# Pairing a minibinder with the strands of thiopurine S-methyltransferase

This site on bacterial thiopurine S-methyltransferase poses a mixed chemical problem. Its strands present backbone groups that need hydrogen-bond partners, while their side chains mix hydrophobic patches with charges of both signs. A binder has to cover the greasy surface without burying polar groups unpaired.

The target sequence is: MKHYQAKGIDLFVGDIFELTNKTLGKVDAVFDRGALVALPIEMRHRYTRHLTEITSTAPQLIITYTYDQQSMEGPPFSVSKQELIQHYSKIYQQKFLAEEIVPGGLKGICSAKEQVWLLKAR

The starting minibinder, 92 residues long, is: SAADHVVVFFADFNSREAVVLDPDSLDALPPVLAFIKKTGSDLTIVVNRNDDDDDDDDDDDDDERRVLRILREFGIDVRLPPDGGPLRFFSR

Computed backbone of the complex, before any changes:
């Protein structure tokens, strides 16, 4: 995994499953956009467990899409409220913050909404 | 609350499907950088690359290069450490 640095900024590029709590240090907030929704379902289960571990259950702001999965293959995958509950509800409280209609539809193919969720440790 | 450590995750899911994933997936990075600059928080950006070809050193315009470009436009020049670099430290 590549590690670029500047004052107050780190950039990691590579396999997120190689990233550790030791490397990250203390994390006060996570913003997840394009990461969760890029993964097929089995990898989403692995990713969400890993992210929770390496960040020590830091608060998260998560961006998801919702659409009829039958209308389009992923990625981006449709990640429902119920799926987020499956991933996170045992360890996080989940709050819907906002949604916006995707202008022109997702990939220009289907109607979709982009949603913003706040997760805070129980 | 000052000097919080924010981690931002982006994915470069380098399948043909992931490449078609919203070409603006990094369009959220400039607002985050503006927020970090305003608050003085420390920032970690993670670009996940799950689809590794052995020849992935091609001249393709990938998310790594896009992030570096965005940072440079904000006046931020991140560098690979020459000696393996210390672990990242965040002061509070």
């Amino acid at each position: 995994m590549k590690h670029y640095q500047a004052k107050g900024i780190d950039l990691f590029v590579g396999d997120i499953f190689e990233l550790t709590n030791k490397t990250l240090g203390k994390v006060d907030a996570v913003f997840d956009r394009g990461a969760l929704v890029a993964l097929p379902i089995e990898m989403r289960h692995r990713y969400t467990r890993h992210l929770t571990e390496i960040t020590s259950t830091a608060p998260q702001l998560i961006i998801t899409y919702t659409y009829d999965q039958q209308s389009m293959e992923g990625p981006p995958f449709s990640v429902s409220k119920q799926e987020l509950i499956q991933h996170y509800s045992k360890i996080y409280q989940q709050k819907f913050l906002a949604e916006e209609i995707v202008p022109g539809g997702l990939k220009g193919i289907c109607s979709a909404k982009e949603q913003v969720w706040l997760l805070k440790a129980r | 609350s000052a000097a919080d450590h924010v981690v931002v995750f982006f994915a470069d899911f380098n399948s043909r499907e992931a490449v078609v994933l919203d070409p603006d997936s990094l369009d959220a990075l400039p607002p985050v950088l503006a927020f970090i600059k305003k608050t003085g928080s420390d920032l970690t950006i993670v670009v996940n690359r799950n689809d590794d070809d052995d020849d992935d050193d091609d001249d393709d315009d990938d998310d790594e290069r896009r992030v570096l470009r965005i940072l440079r436009e904000f006046g931020i020049d991140v560098r690979l450490p020459p000696d393996g670099g210390p672990l990242r430290f965040f002061s509070r």

Every structure and binding outcome here is a computed prediction, with no affinity measurement behind it.

At the start, the binder's first strand pairs with the target around A29 and F31, and its second strand runs along target G8 to G14. Its first helix lies against target F31 and R33, while its second helix and the following loop cover target Y4, I9 and L11. All swaps are in the binder, and each design is made from, and compared with, the best design so far. Residues belong to the binder unless marked as the target's.

## P81V

My read on P81V is a probable gain in predicted affinity. This loop proline only grazes target H3 and Q5. Valine rests against both and forms a backbone hydrogen bond with target H3, and the pose shifts. Proline has no backbone NH, so restoring one plausibly lets the loop pair with the target strand. The swap is carried forward.

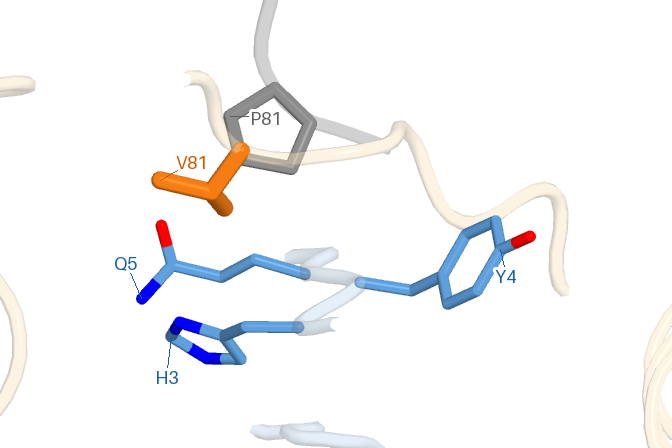
P81V is shown with the old side chain in gray, the new one in orange, and target H3, Y4 and Q5 in blue. In every panel, a dashed line is a polar contact in that particular model; only those that persist from model to model count as bonds in the text.

## A2K, F10Q, S41T and V81Q

With A2K, F10Q, S41T and V81Q, predicted binding is diminished. In the first strand, F10 lies against target A29 and P59, whereas glutamine only brushes target R33, G34 and A35 in a shifted pose. Position 2 stays free, position 41 remains marginal, and Q81 keeps valine's contacts. Lost aromatic packing is a reasonable suspect, though this design cannot isolate it. All four swaps are dropped.

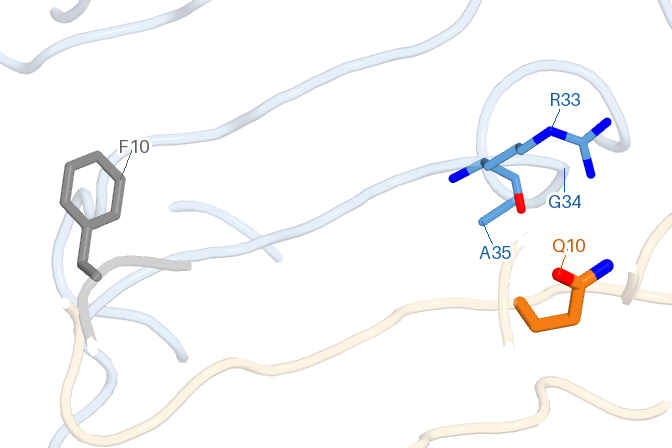
F10Q appears beside target R33, G34 and A35, with the old binder laid onto the new pose.

## S1R, R16H, L43V and F89M

The computed effect of S1R, R16H, L43V and F89M on binding is unfavorable. Loop residue R16 makes a salt bridge with target D10 and hydrogen bonds through its backbone to target D28. Histidine, shorter and mostly neutral, keeps none of this, which may explain the loss. V43 retains leucine's strand contacts, and positions 1 and 89 make glancing contact at most. None is kept.

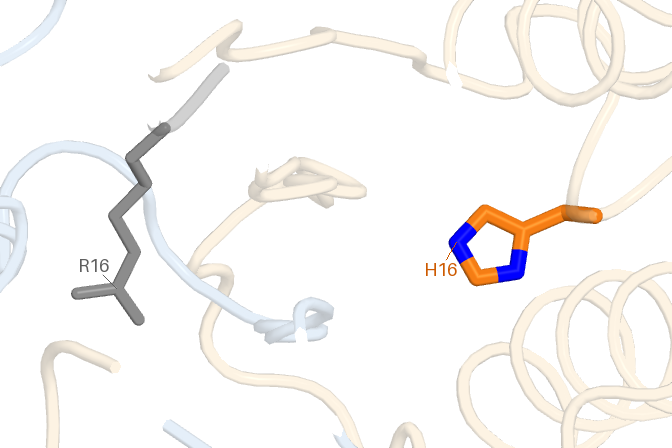
R16H is shown with the old binder laid onto the new pose and no target residue near enough to draw.

## A2I

A2I probably makes no real difference to predicted affinity. Neither side chain finds a lasting partner from the N-terminal loop, so the added hydrophobic surface appears to go unused. A salt bridge forms elsewhere, between D61 and target K2, without evident benefit. Alanine stays.

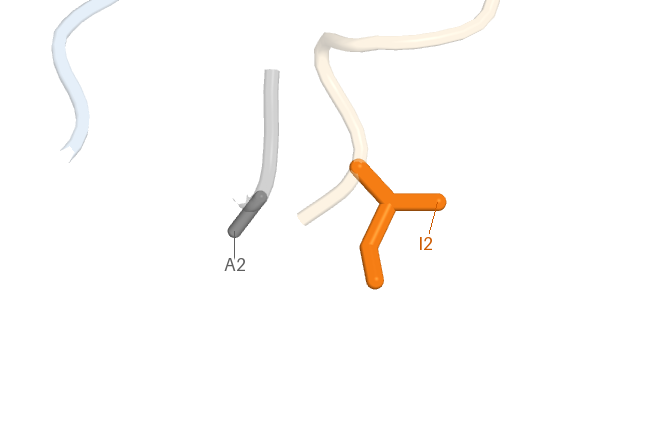
A2I is shown with the old binder superposed on the new pose and no target residue within drawing range.

## V20H and E64L

With V20H and E64L, modelled binding is preserved. Loop position 20 loses its backbone pairing with target F31 and its contact with target A35. In the second helix, leucine still touches target Y4 but gives up glutamate's hydrogen bond to it and the salt bridge to target K2. The pose shifts and H5 gains a hydrogen bond to the backbone of target K26, which may partly compensate. Neither swap is adopted.

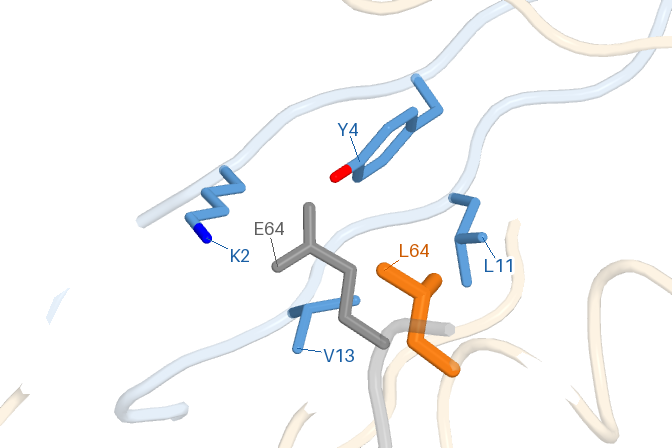
E64L is shown with target K2, Y4, L11 and V13.

## F10Q

On its own, F10Q has an unfavorable effect on predicted binding. The ring's packing against target A29 and P59 disappears, glutamine finds no stable replacement, and the binder moves. This suggests that a large hydrophobic side chain helps seat the first strand, and it could account for the earlier loss in the design containing F10Q. Phenylalanine stays.

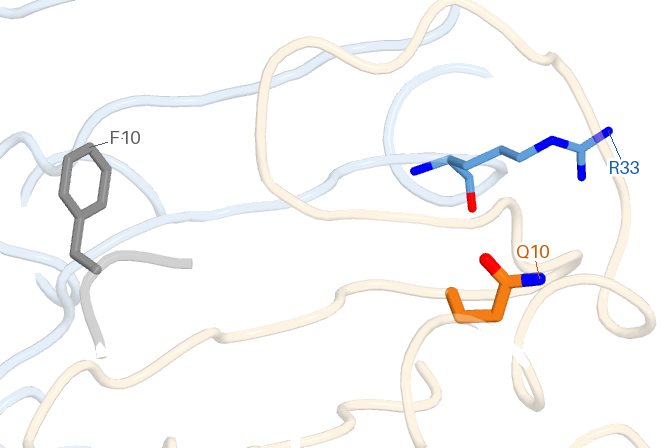
F10Q appears near target R33, with the old binder laid onto the new pose.

## A18E and A28D

I read A18E with A28D as a probable gain in predicted affinity. In the first helix, aspartate keeps alanine's contact with target R33 and adds a salt bridge to it. Loop position 18 loses its backbone pairing with target A29 and F31, and the pose shifts. The new charge pair is the most direct explanation, although neither swap is tested alone. Both are carried forward.

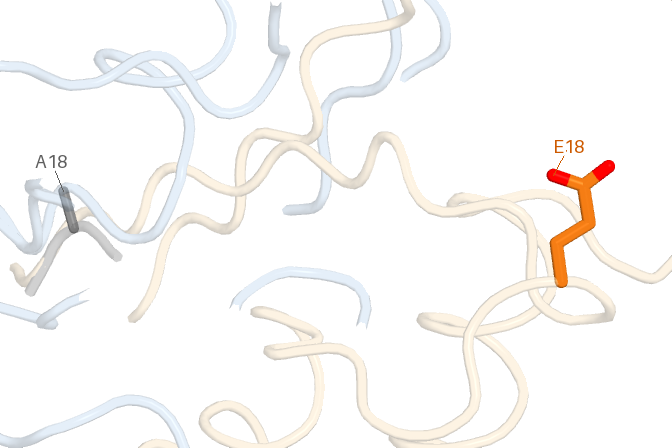
A18E is shown with the old binder laid onto the new pose and no target residue close enough to include.

## F9V and F13L

With F9V and F13L, predicted binding is enhanced. Valine keeps the first strand's backbone bonds to target F31 and R33 and still touches target I16, but trades target V30 and L51 for A35. In the following loop, leucine covers target A38 and P75 as phenylalanine does. Smaller hydrophobic residues may fit more easily, but the contacts do not clearly explain the gain. Both swaps are kept.

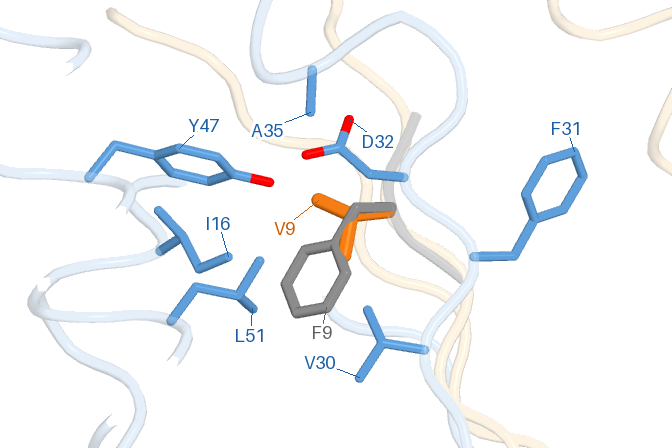
F9V is shown among target I16, V30, F31, A35 and L51.

## S15R and R49V

The expected effect of S15R and R49V on binding is neutral. Loop position 15 has no lasting contact in either form. Just past the second strand, valine reproduces arginine's packing and backbone bond with target G14, suggesting that the positive charge contributes little there. The best design so far is unchanged.

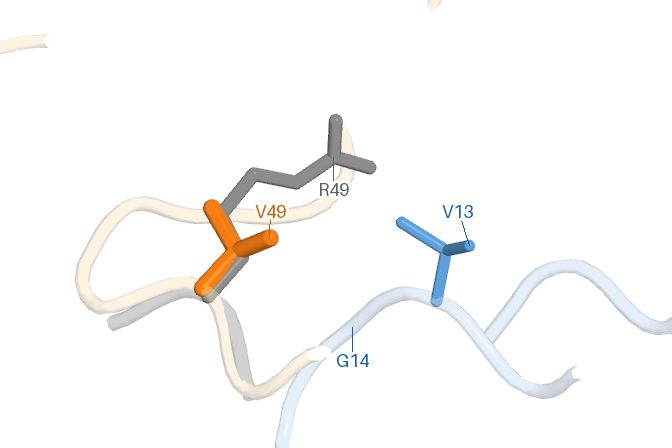
R49V is shown beside target V13 and G14.

## L21I

For L21I, the prediction is probably no real difference in affinity. This loop leucine skims target P76 and L106, while isoleucine settles against target G34. Moving the branch point seems to exchange one modest contact for another, and leucine stays.

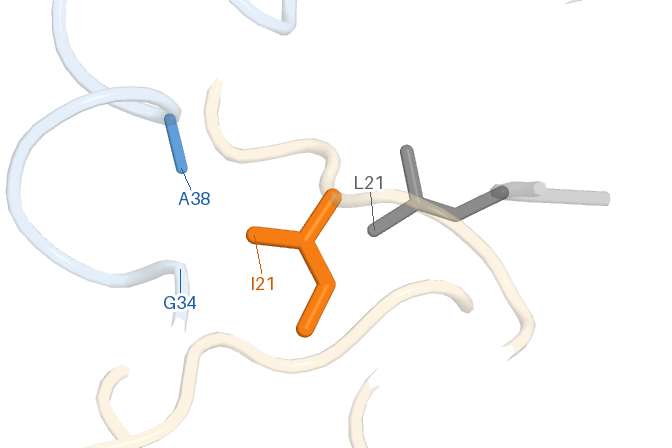
L21I appears with target G34 and A38, with the old binder superposed on the new pose.

## A3V, L13Y, D22E and I45Y

With A3V, L13Y, D22E and I45Y, predicted binding is greatly diminished. Loop positions 3 and 22 remain peripheral. Y13 adds target G34 and P76 to leucine's contacts, and Y45 keeps the second strand's pairing and its contact with target L11. These contacts do not explain so large a loss. Either tyrosine might crowd the interface or bury an unpaired hydroxyl, but neither can be singled out. The set is dropped.

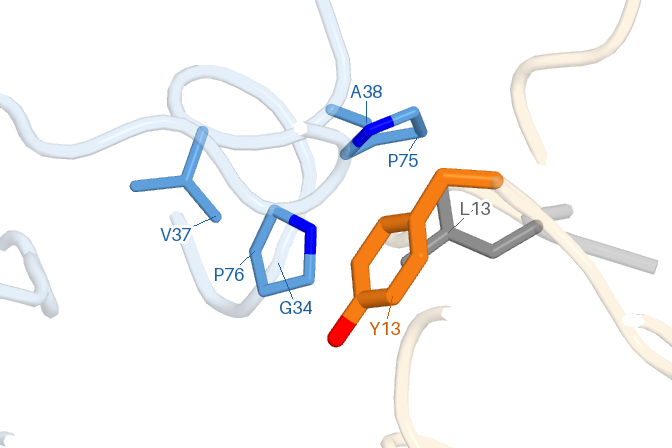
L13Y is shown with target G34, V37, A38, P75 and P76.

## V6T and D28R

The modelled effect of V6T and D28R on binding is unfavorable. Strand position 6 only grazes target A29 either way. At position 28, arginine replaces the salt bridge with a positive charge beside target R33, and nearby P23 and S25 lose packing against the target. Repulsion is the likely cause, consistent with the gain that accompanies A28D. Neither swap is kept.

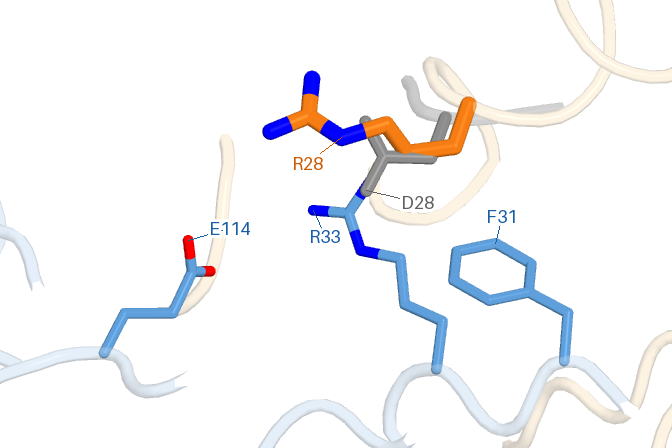
D28R is shown with target F31, R33 and E114.

## A3P

My read on A3P is probably no real change in predicted affinity. Alanine lightly touches target D28 from the N-terminal loop, whereas proline rests on target A29. Neighbouring D4 and H5 rearrange their contacts, and the gains and losses appear to cancel. Alanine is retained.

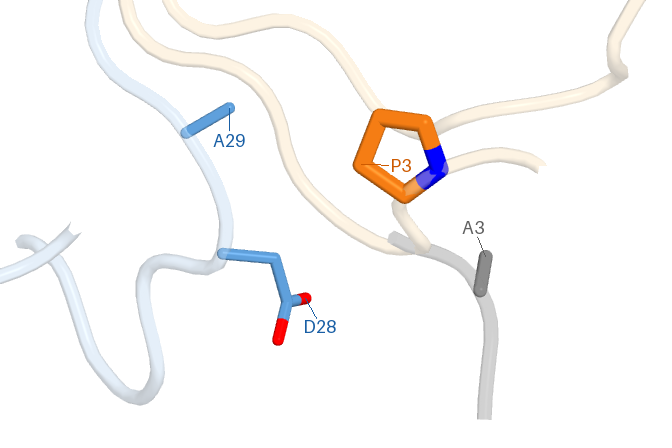
A3P appears beside target D28 and A29, with the old binder laid onto the new pose.

## F10V and V78L

With F10V and V78L, computed binding is diminished. F10 now lies against target R33, which the shorter valine scarcely reaches. In the loop after the second helix, leucine keeps valine's contacts and extends to target I9 and L11. Losing the ring is the likelier cause given F10Q, although crowding by L78 cannot be excluded. Both swaps are dropped.

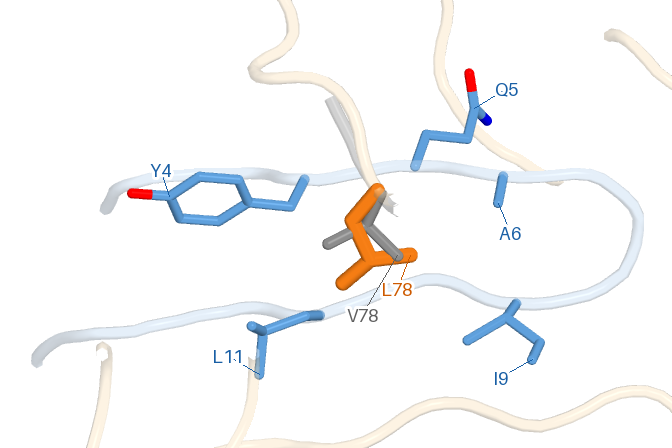
V78L is shown with target Y4, Q5, A6, I9 and L11.

## A11G, S25P, G85T and L87A

The predicted effect of A11G, S25P, G85T and L87A on binding is favorable. Where A11 makes only light contact, glycine forms a backbone bond with target G34, just beyond the first strand. P25 lies against target R33 as serine does.

Positions 85 and 87 in the C-terminal loop, previously unengaged, now meet the target. T85 touches target H3 and hydrogen bonds to it through the binder backbone. A87 nestles against target F12 and L24 and pairs with the backbone of target T23. Small residues at 11 and 87 may let the main chain approach more closely, but the credit belongs to the group. All four are carried forward.

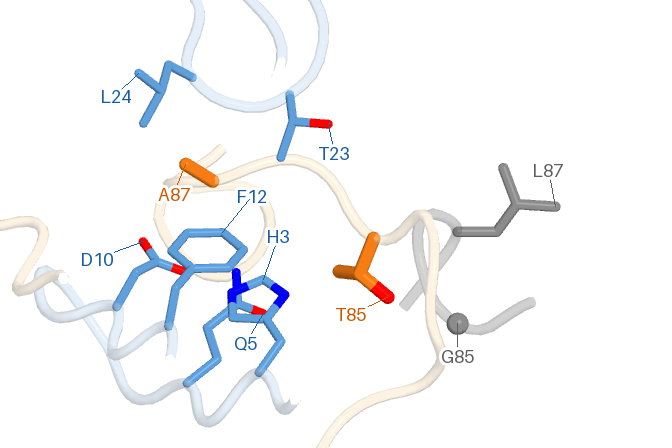
L87A and G85T appear with target H3, Q5, D10, F12, T23 and L24, with the old binder laid onto the new pose.

## V47L

V47L probably leaves predicted affinity much the same. Leucine keeps the second strand's backbone bonds with target F12 and G14 and its contact with target V13, and also reaches target L11. That residue is already covered by I45, V67 and L68, so further coverage may add little. Valine stays.

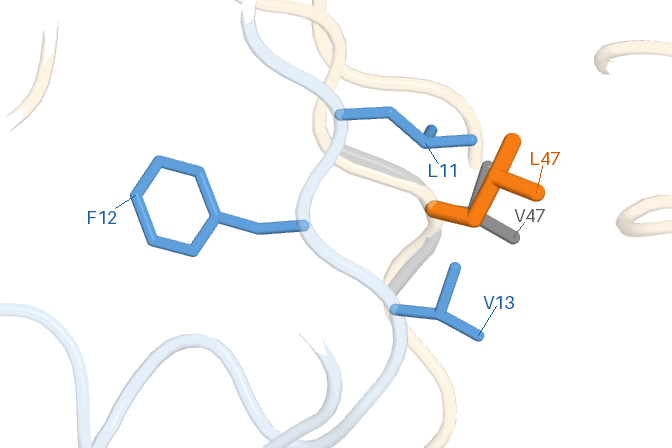
V47L is shown with target L11, F12 and V13.

## L80E

With L80E, modelled binding is preserved. Glutamate retains this loop's contact with target Y4, presumably through its methylene groups, and also touches target K2. No salt bridge forms despite the opposite charges, and the swap is not adopted.

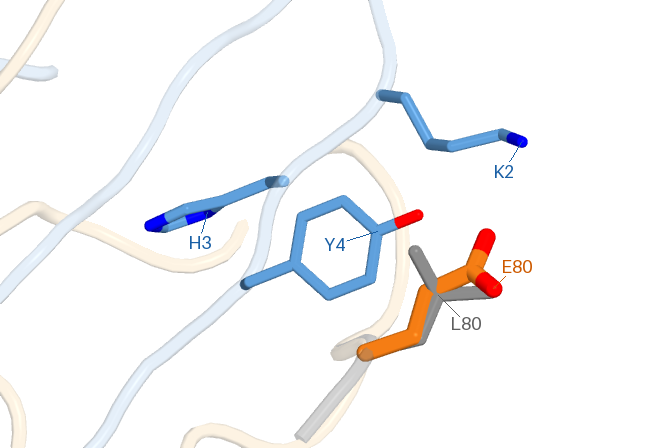
L80E is shown with target K2, H3 and Y4.

## V6I and V8A

The computed effect of V6I and V8A on binding is neutral. Both sit in the first strand, where the larger I6 still only skims target A29 and the smaller A8 still meets target F31. These positions seem to tolerate modest changes in size, at least together. Both valines remain.

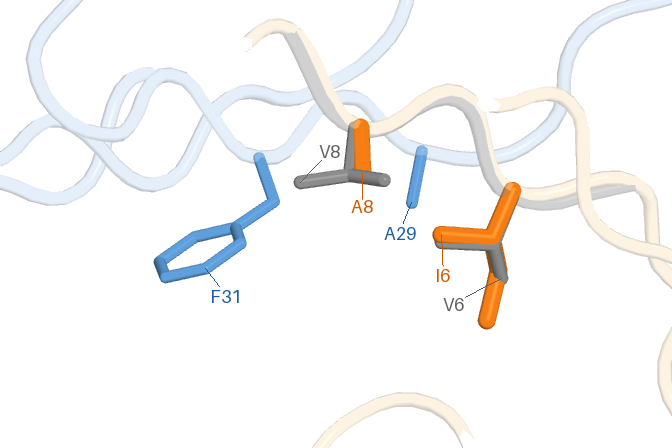
V8A and V6I are shown with target A29 and F31.

## N48D and R49V

I read N48D with R49V as probably no real difference in predicted affinity. At the end of the second strand, aspartate keeps asparagine's packing on target I16 and the hydrogen bond to its backbone, but brings a like charge near target D15. V49 again preserves the contacts with target G14. Elsewhere G11 loses its backbone bond while V9 and L13 gain packing, perhaps balancing out. Neither swap is kept.

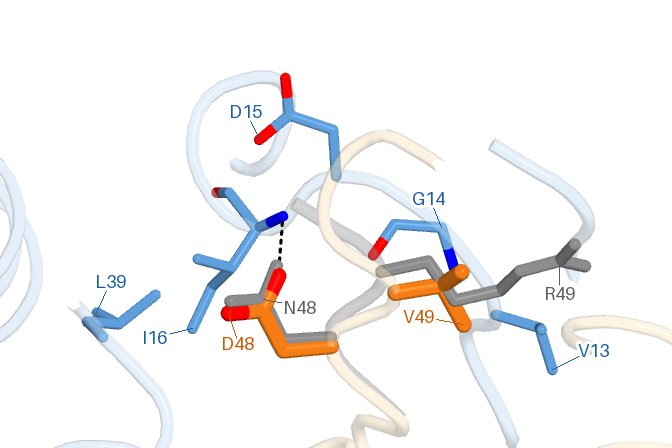
N48D and R49V are shown with target V13, G14, D15, I16 and L39.

## The resulting design

The best design overall combines F9V, A11G, F13L, A18E, S25P, A28D, P81V, G85T and L87A. It is predicted to bind far better than the starting design, and its interface is modelled with confidence.

Its sequence is: SAADHVVVVFGDLNSREEVVLDPDPLDDLPPVLAFIKKTGSDLTIVVNRNDDDDDDDDDDDDDERRVLRILREFGIDVRLVPDGTPARFFSR

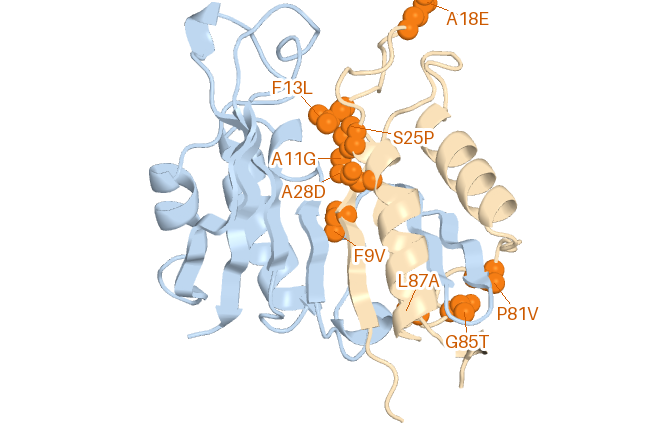
The whole final complex has the target in pale blue, the binder in pale orange, and side chains that differ from the start as orange spheres.

## What this target wants from a binder

The predictions favor extensive backbone pairing supported by hydrophobic side chains. Binder H5, V7, V9 and G11 follow target D28 to G34, while L43, I45, V47 and R49 follow target G8 to G14. R79 and V81 pair with target Q5 and H3, and A87 with target T23. Aliphatic residues at 67, 68, 71, 76 and 78 cover the patch formed by target Y4, I9 and L11.

The clearest preferences, each isolated by a single swap, are valine over proline at 81, where a backbone NH seems useful, and phenylalanine over glutamine at 10. Grouped swaps also favor an acid at 28 facing target R33, aliphatic residues at 9 and 13, small residues at 11 and 87, and threonine at 85.

The predictions argue against removing the ring at 10 or placing a positive charge at 28, and more tentatively against tyrosine at 13 or 45. Extra hydrophobic bulk at 2 or 47 brings no expected gain, while 49 and 80 appear to tolerate quite different side chains as long as their existing contacts survive.